A tyrosine on an exposed strand sits in the middle of this binding site, with a hydrophobic helical patch to one side and a helix bearing charged residues to the other. The target is the dinitrogenase iron-molybdenum cofactor biosynthesis protein from Thermoprotei, and the binder is a 123-residue nanobody. Every structure and outcome here comes from computation, not measurement.

Target sequence: MKVAIATNRGGLDDEIADRFGRAPTFTIVEIDDTNHEIKRTYVVENPGSIAGSGAGIKAVQKLIEEGVSIAIGPNPGPNALVALESSGIRVYSYVGLKAREALEKVLQELRQA

Starting nanobody: QVQLQESGGGLVQPGGSLRLSCAASGDISNIAYYGWYRQAPGHQRELVAVKDTGGSTEYTESVKGRFTISRDNARKMVYLQMNSLKPEDTAVYYCNAYRVRRRGNLLIWKGYWGQGTQVTVSS

Predicted complex (target, then binder):
């Protein structure tokens, strides 16, 4: 499965961006569905970061193109939430700062479910 | 665990008014926002209005100044007052809510939708 994290510069050692739809980058983590081992990590630019309006929708379109099933970031706006839900992308907000911490907490939540 | 039921749709002439109502029930203590969306035949569902629990509102451009979203917490109701209606406002209107659940530093979002109510604006 692929997990996207809204990040600034990119990478798991980066901080979570301030805004979901206008995040400069998404850090994409490819995870083994069975043992949740990280297979691959890569960074994509977010086309929503430079949008005048509709940033959240443009961000979600990028995540759909990347084949993302889980999105992690700050609180998304209502249009982004609807688009994520409609696309079957589960969404988590993380109050803390670090992308790696957010990923670890979400993986813990998935194992408990 | 959240149920939403719309009412108040119907047939109205151009320039007329309608008020849509949405009754919310179930576990509504953690609703982050309520919204109205609409879908006309052959079109994608689009945002009409949204209101968060802090009172902030957002409207799609085509309805600004004509539509007003409001909430009555005591009656557990969300309203959409629609004035100066136009034929292009013809659609099924859906009430929507997003509930948020906190687990430590994680926030987990879940959306709920009503069944929709038809609004038809015709001369």
């Amino acid at each position: 499965m692929k997990v996207a994290i809204a990040t600034n510069r990119g990478g798991l050692d980066d901080e979570i961006a301030d805004r979901f739809g206008r995040a400069p980058t998404f850090t994409i983590v490819e995870i083994d569905d069975t043992n949740h081992e990280i297979k691959r990590t890569y960074v994509v630019e977010n086309p929503g970061s430079i949008a005048g309006s509709g940033a959240g929708i443009k961000a979600v379109q990028k995540l759909i193109e990347e084949g993302v099933s889980i999105a992690i970031g700050p609180n998304p706006g209502p249009n982004a939430l609807v688009a994520l839900e409609s696309s079957g992308i589960r969404v988590y907000s993380y109050v803390g700062l670090k992308a790696r911490e957010a990923l670890e907490k979400v993986l813990q939540e998935l194992r408990q479910a | 665990q959240v149920q939403l039921q719309e009412s108040g749709g119907g047939l109205v002439q151009p320039g007329g008014s309608l008020r849509l109502s949405c009754a919310a029930s179930g576990d509504i203590s953690n609703i982050a926002y309520y919204g109205w969306y609409r879908q006309a035949p052959g079109h994608q569902r689009e945002l009409v209005a949204v209101k968060d629990t802090g009172g902030s509102t957002e409207y799609t451009e085509s309805v600004k100044g004509r539509f007003t979203i409001s909430r009555d917490n005591a009656r557990k109701m969300v309203y959409l007052q629609m004035n100066s209606l136009k034929p292009e406002d013809t659609a099924v209107y859906y009430c929507n809510a997003y509930r948020v659940r906190r687990r430590g530093n994680l926030l987990i979002w879940k959306g709920y939708w009503g069944q929709g109510t038809q609004v038809t604006v015709s001369s």

Numbering runs sequentially along each chain, with no antibody scheme, and residues are the nanobody's unless marked as the target's. In the starting model, CDR3 makes backbone hydrogen bonds to target S93 and V95, while Y33, Y37, L47, V50 and Y98 cover the helix carrying target P78, L81 and V82. Each variant is built from and compared with the parent sequence, the best design so far.

What happens with Y98F and L107K, both in CDR3? Y98 lies against target L81, V82 and E85 and hydrogen-bonds to them, while L107 touches target S93 and V95. The calculation favors this variant, which becomes the parent sequence. F98 keeps the packing without the hydrogen bonds, suggesting that the hydroxyl is dispensable. K107 retains a backbone bond to target S93, and W109 gains one to target V91.

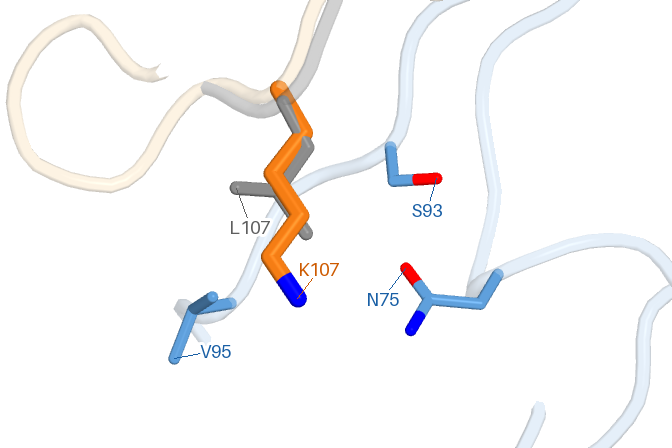
L107K beside target S93 and V95, with the old side chain gray, the new one orange and target residues blue. Throughout, dashed lines are the polar contacts of just the one model drawn; the text counts only contacts that most of the models share.

How do V50M, R101N and N105M fare? V50 in CDR2 touches target P78, R101 in CDR3 forms a salt bridge with target E109, and N105 meets target Y94 and V95. The variant is about as likely to bind, by the model, so the parent sequence stays. The salt bridge goes, but both methionines preserve the earlier contacts, including a backbone bond from position 105 to target V95.

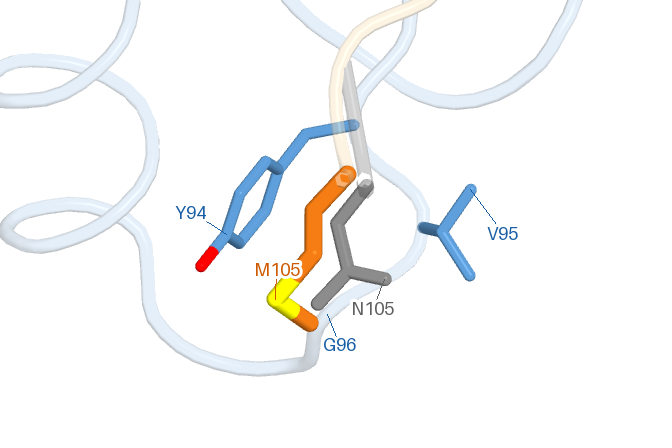
N105M beside target Y94, V95 and G96.

What about Y33H with L106Y? Y33 in CDR1 rests on target P78 and L81, and L106 in CDR3 sits among target Y92, V106 and E109. This is a far poorer predicted binder. No reliable complex emerges, so crowding by the larger tyrosine at 106 is only a guess.

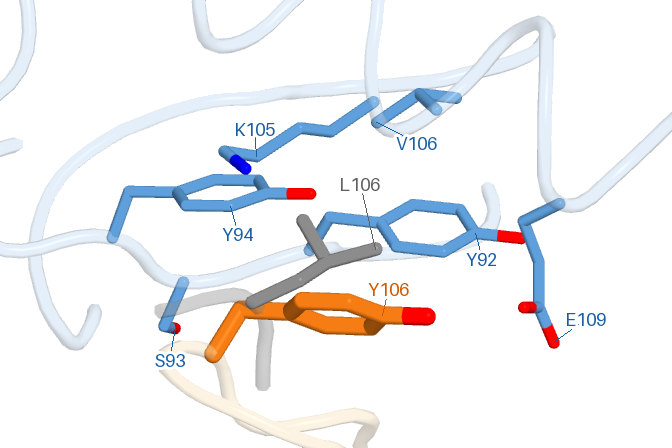
L106Y among target Y92, Y94, V106 and E109.

What do Y33M, F98V and R101Y do together? The rings at 33 and 98 share target L81, and R101 pairs with target E109. The calculation disfavors the variant. M33 and Y101 make no lasting contact, and V98 reaches only target L81. Losing both rings probably leaves the hydrophobic helix less well covered.

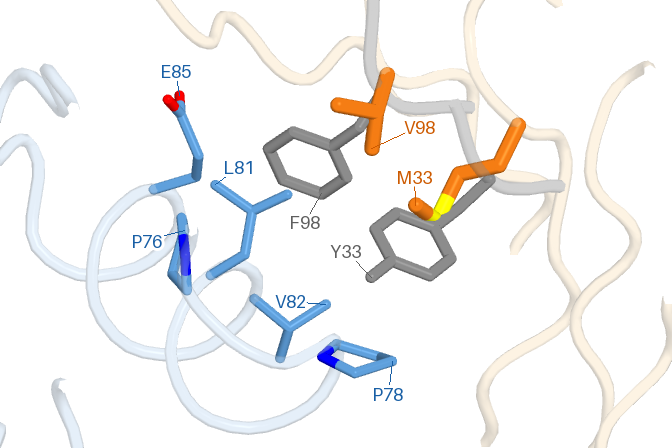
F98V and Y33M near target P78, L81, V82 and E85.

Where do A32E, T53S and N105D lead? A32 in CDR1 and T53 in CDR2 have no regular target partner, while N105 lies against target Y94 and V95. The result is a better predicted binder, and all three replacements carry forward. E32 and S53 stay off the interface, D105 keeps the asparagine's contacts, and L106 gains target K105. That nearby lysine may suit an acidic side chain, but no salt bridge appears and the credit cannot be assigned.

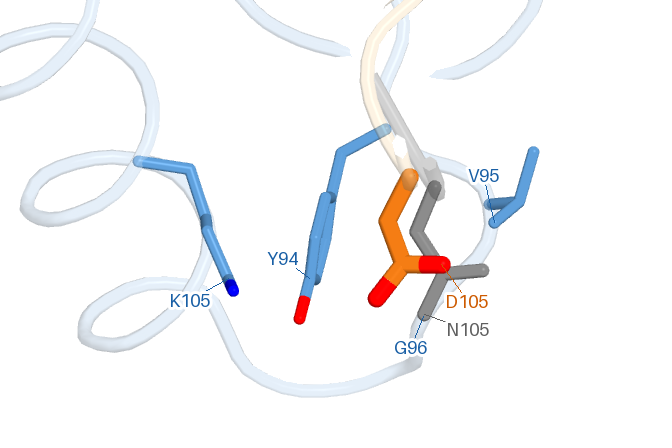
N105D near target Y94, V95 and K105.

How does the model treat F98Y, L106F and G111R? F98 covers target L81, V82 and E85, L106 meets target Y92, K105 and V106, and G111 in CDR3 grazes target E85. It finds the variant much less likely to bind, with no dependable placement. Tyrosine at 98 was accommodated at the start, so suspicion falls on the added bulk at 106 or 111.

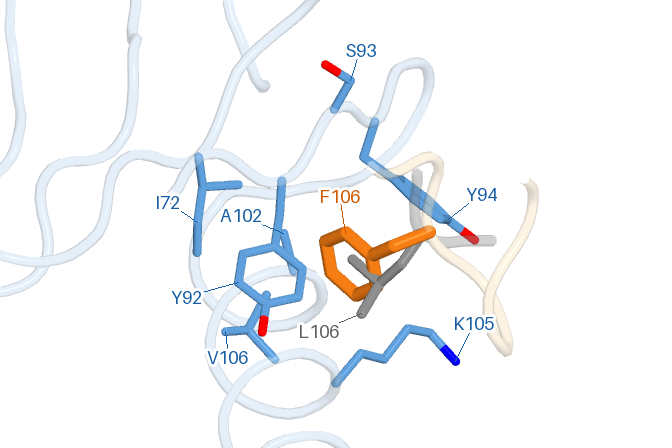
L106F among target Y92, Y94, K105 and V106.

What follows from F98N and D105S? F98 spans target L81, V82 and E85, and D105 touches target Y94 and V95. The pair is disfavored by the calculation. N98 retains only target L81, and S105 stops packing against target V95, though their backbone bond survives. Y33 gains a hydrogen bond to target P76, but a small polar amide is probably a weak substitute for the ring at 98.

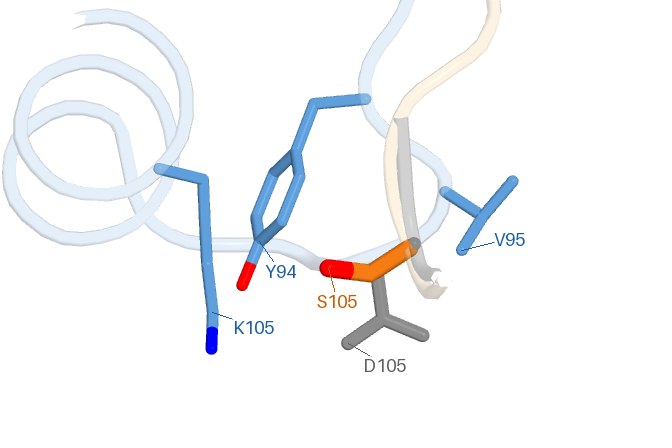
D105S near target Y94, V95 and K105.

What of K107Q, I108H and K110H, all in CDR3? K107 pairs with target S93, I108 touches target Y92 and E109, and K110 brushes target E85. The calculation has no real preference, and the parent sequence stands. H108 loses target E109, while Q107 adds a hydrogen bond to target S93 and framework W113 gains one to target E85. These shifts may cancel.

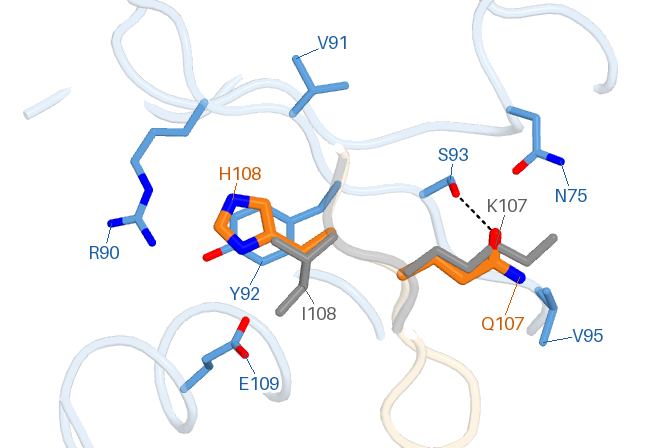
K107Q and I108H near target Y92, S93 and E109.

How do Y34M and K107I compare? Y34 in CDR1 has no persistent contact, and K107 lies along target S93. This is a comparable predicted binder, and neither replacement is kept. M34 stays clear, while I107 adds contact with target V95 and keeps the backbone bond to target S93. Position 107 seems to work mainly through its backbone.

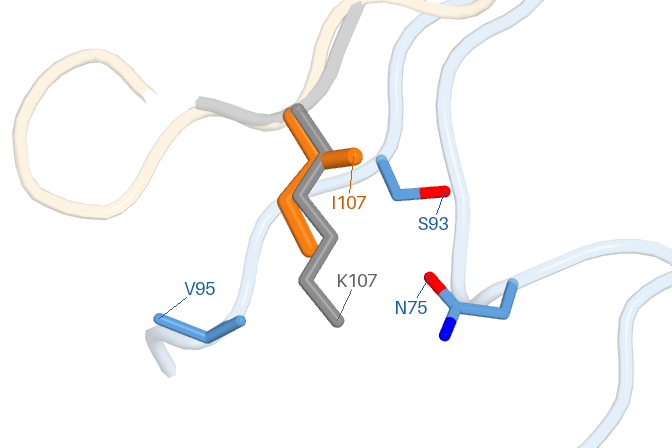
K107I beside target N75, S93 and V95.

What comes of Y33N, F98N and L106V? Y33 and F98 cover the helix around target L81, and L106 touches target Y92, K105 and V106. The calculation strongly disfavors the combination. Both asparagines reach only target L81, N33 just faintly, and the new valine meets target Y92 and Y94. D105 gains a salt bridge to target K105 but loses its backbone bond to target V95. Shrinking three hydrophobic side chains probably costs more than the charge pair returns.

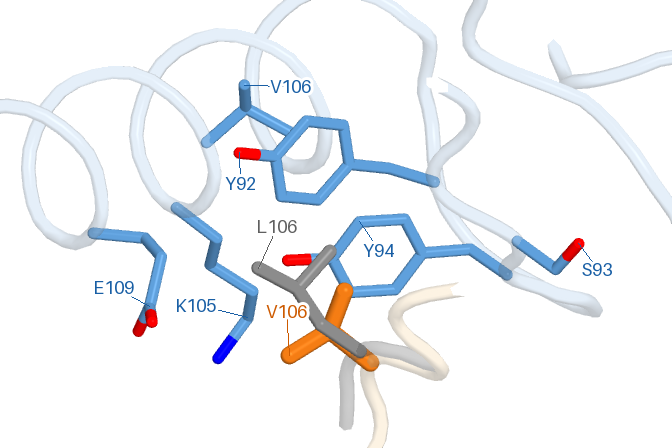
L106V among target Y92, Y94, K105 and V106.

What is the effect of R103D with G111Y? R103 in CDR3 forms a salt bridge with target E109 and a hydrogen bond with target Q112, while G111 only skims target E85. Binding becomes far less likely, by the model. D103 puts a negative charge beside target E109, and Y111 presses against target L81 and E85. F98 loses target E85, and D105 loses its backbone bond. Repulsion and crowding could both contribute.

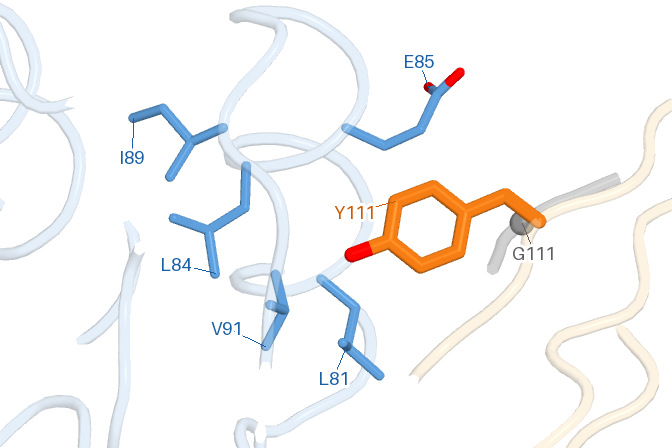
G111Y near target L81, L84 and E85.

How about L106H, W109M and G111R? L106 sits against target Y92, K105 and V106, and G111 is near target E85. W109 in CDR3 nestles among target N75, P76, L81, V91 and Y92 and hydrogen-bonds to target S93. The variant is a much poorer predicted binder, with no trustworthy arrangement. Methionine lacks tryptophan's broad ring and hydrogen-bond donor, though either companion replacement could also be responsible.

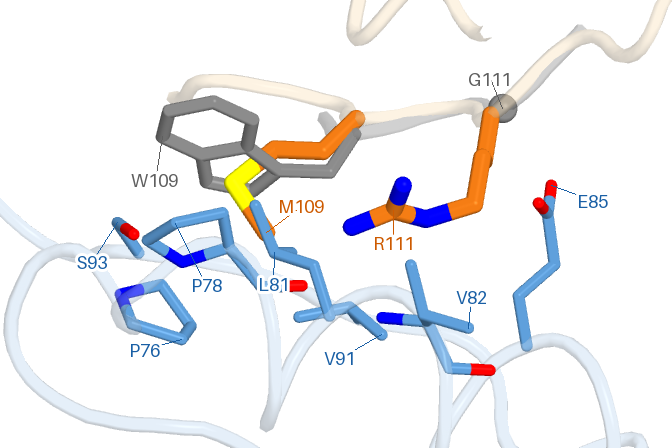
W109M and G111R, laid onto the earlier design's pose, near target L81, E85, V91 and S93.

What do V100I, K107T and K110R bring to CDR3? V100 has no stable contact, K107 pairs with target S93, and K110 grazes target E85. The variant is more likely to bind, by the model, and becomes the parent sequence. T107 keeps the backbone bond, I100 and R110 hold no target partner, and W113 gains a hydrogen bond to target E85. The contacts explain little, although threonine's preference for extended backbones might help the strand pairing.

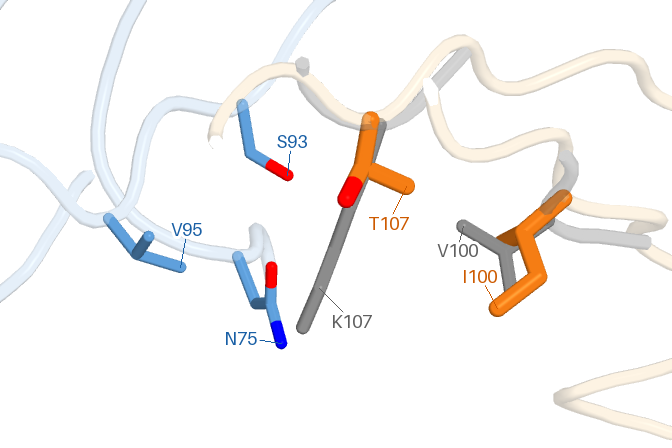
K107T and V100I with target N75, S93 and V95.

How do Y33D and I108V turn out? Y33 lies on target P78 and L81, and I108 on target Y92 and E109. They give a poorer predicted binder. D33 scarcely reaches target L81, V108 keeps only target Y92, and W109 loses target P76 and Y92. The shorter side chains appear to loosen the packing.

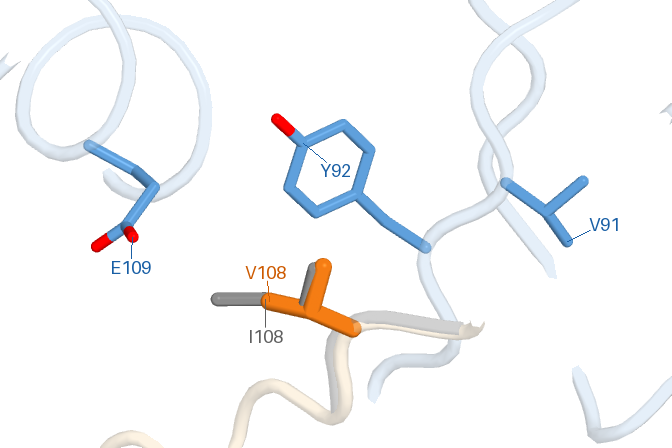
I108V beside target V91, Y92 and E109.

What happens when D105R joins L106F? D105 holds target Y94 and V95, and L106 now fits among target Y92, Y94, K105 and V106. This variant is heavily disfavored by the calculation. R105 touches only target L97, with its backbone bond gone, and F106 trades target K105 and V106 for target E109. The larger side chains may push this stretch of CDR3 out of place.

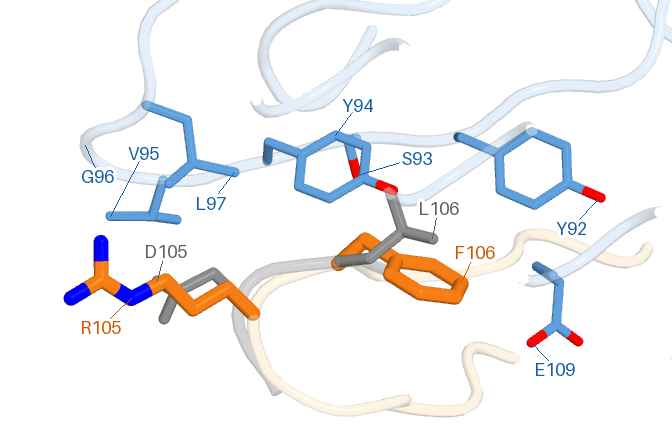
L106F and D105R near target Y92, Y94, L97 and E109.

What does the model make of F98G, R103E and D105E? F98 covers target L81, V82 and E85, R103 engages target E109 and Q112, and D105 meets target Y94 and V95. It judges binding far less likely and settles on no convincing complex. Plausibly, glycine strips away hydrophobic cover while E103 repels target E109.

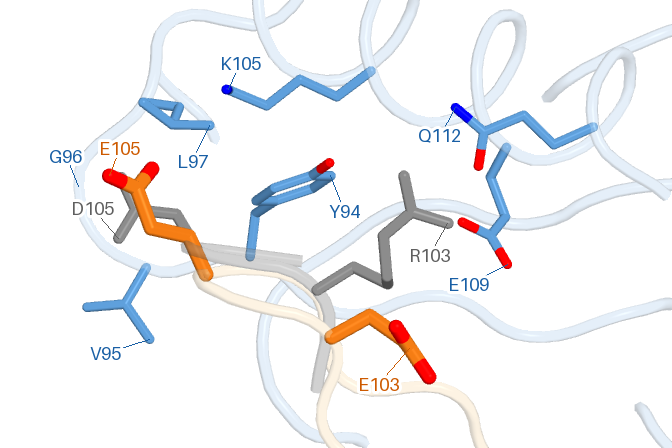
D105E and R103E near target V95, K105, E109 and Q112.

And T107S with G111R? T107 bonds to target S93 through its backbone, and G111 just reaches target E85. The result is a far poorer predicted binder that cannot be placed reliably. Since position 107 has accepted varied side chains, arginine at 111 is the likelier cause, perhaps for lack of room.

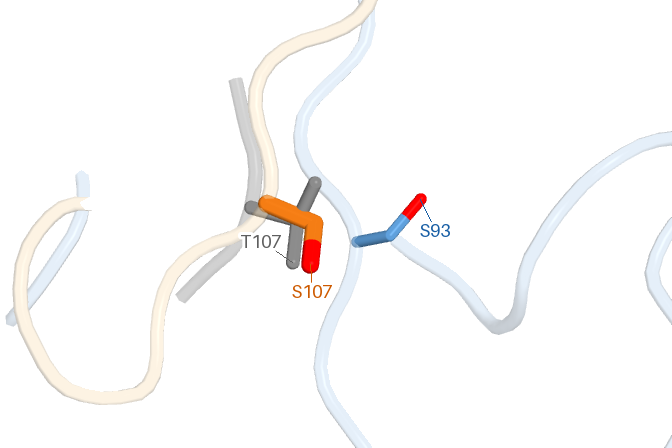
T107S beside target S93.

Where do V50L, F98L and D105N leave the design? V50 touches target P78, F98 spans target L81, V82 and E85, and D105 holds target Y94 and V95. By the model, it is less likely to bind. L50 keeps its contact, but L98 loses target E85, N105 loses target V95, and Y33 and W109 shed some packing. Asparagine at 105 made the backbone bond in earlier designs, so its loss here may reflect a wider shift.

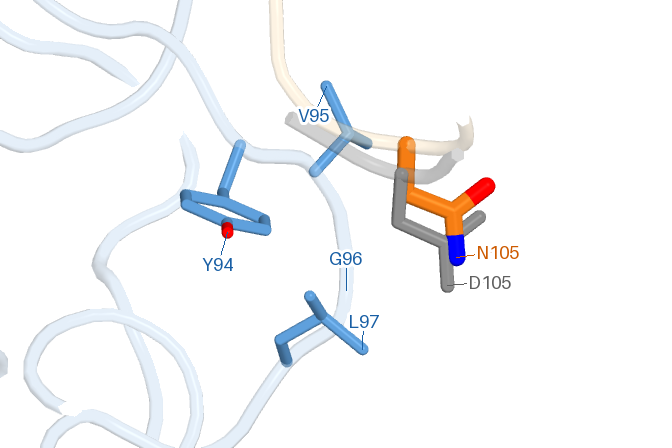
D105N beside target Y94, V95 and G96.

What results from V50M, D105M and W109L? V50 meets target P78, D105 meets target Y94 and V95, and W109 reaches from target P76 and L81 to the strand. The calculation disfavors this variant sharply and finds no credible complex. Both methionines appeared earlier in a neutral variant, which points to the missing tryptophan as the probable cause.

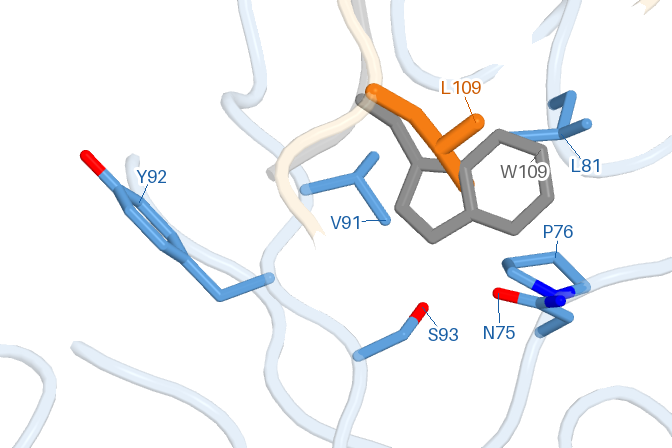
W109L among target P76, L81, V91, Y92 and S93.

The best design overall carries A32E, T53S, Y98F, V100I, N105D, L107T and K110R relative to the start. It is a far better predicted binder than the starting nanobody, and its interface is modelled with confidence.

Final nanobody: QVQLQESGGGLVQPGGSLRLSCAASGDISNIEYYGWYRQAPGHQRELVAVKDSGGSTEYTESVKGRFTISRDNARKMVYLQMNSLKPEDTAVYYCNAFRIRRRGDLTIWRGYWGQGTQVTVSS

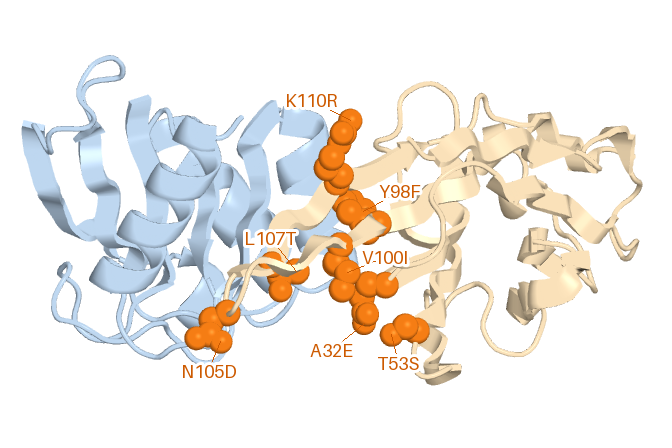
The final complex, with the target pale blue, the binder pale orange and side chains that differ from the start as orange spheres.

The predictions favor a CDR3 that runs along the target's strand, with backbone bonds from positions 105, 107 and 109 to target V95, S93 and V91. They favor tryptophan at 109 and leucine at 106, which fits between target Y92 and the helix carrying target K105 and V106. Positions 105 and 107 allow more variety, with aspartate and threonine in the best design. Over target P78, L81 and V82, the preference is for aromatic rings at 33 and 98, supported by Y37, V50 and W113. Facing target E109, it is for arginine at 103.

Because replacements always came in groups, the cautions are inferences from recurring patterns. The calculation disfavors every variant that replaces L106 or W109, puts an acid at 103, gives up Y33 or the ring at 98, or puts a bulky side chain in place of G111.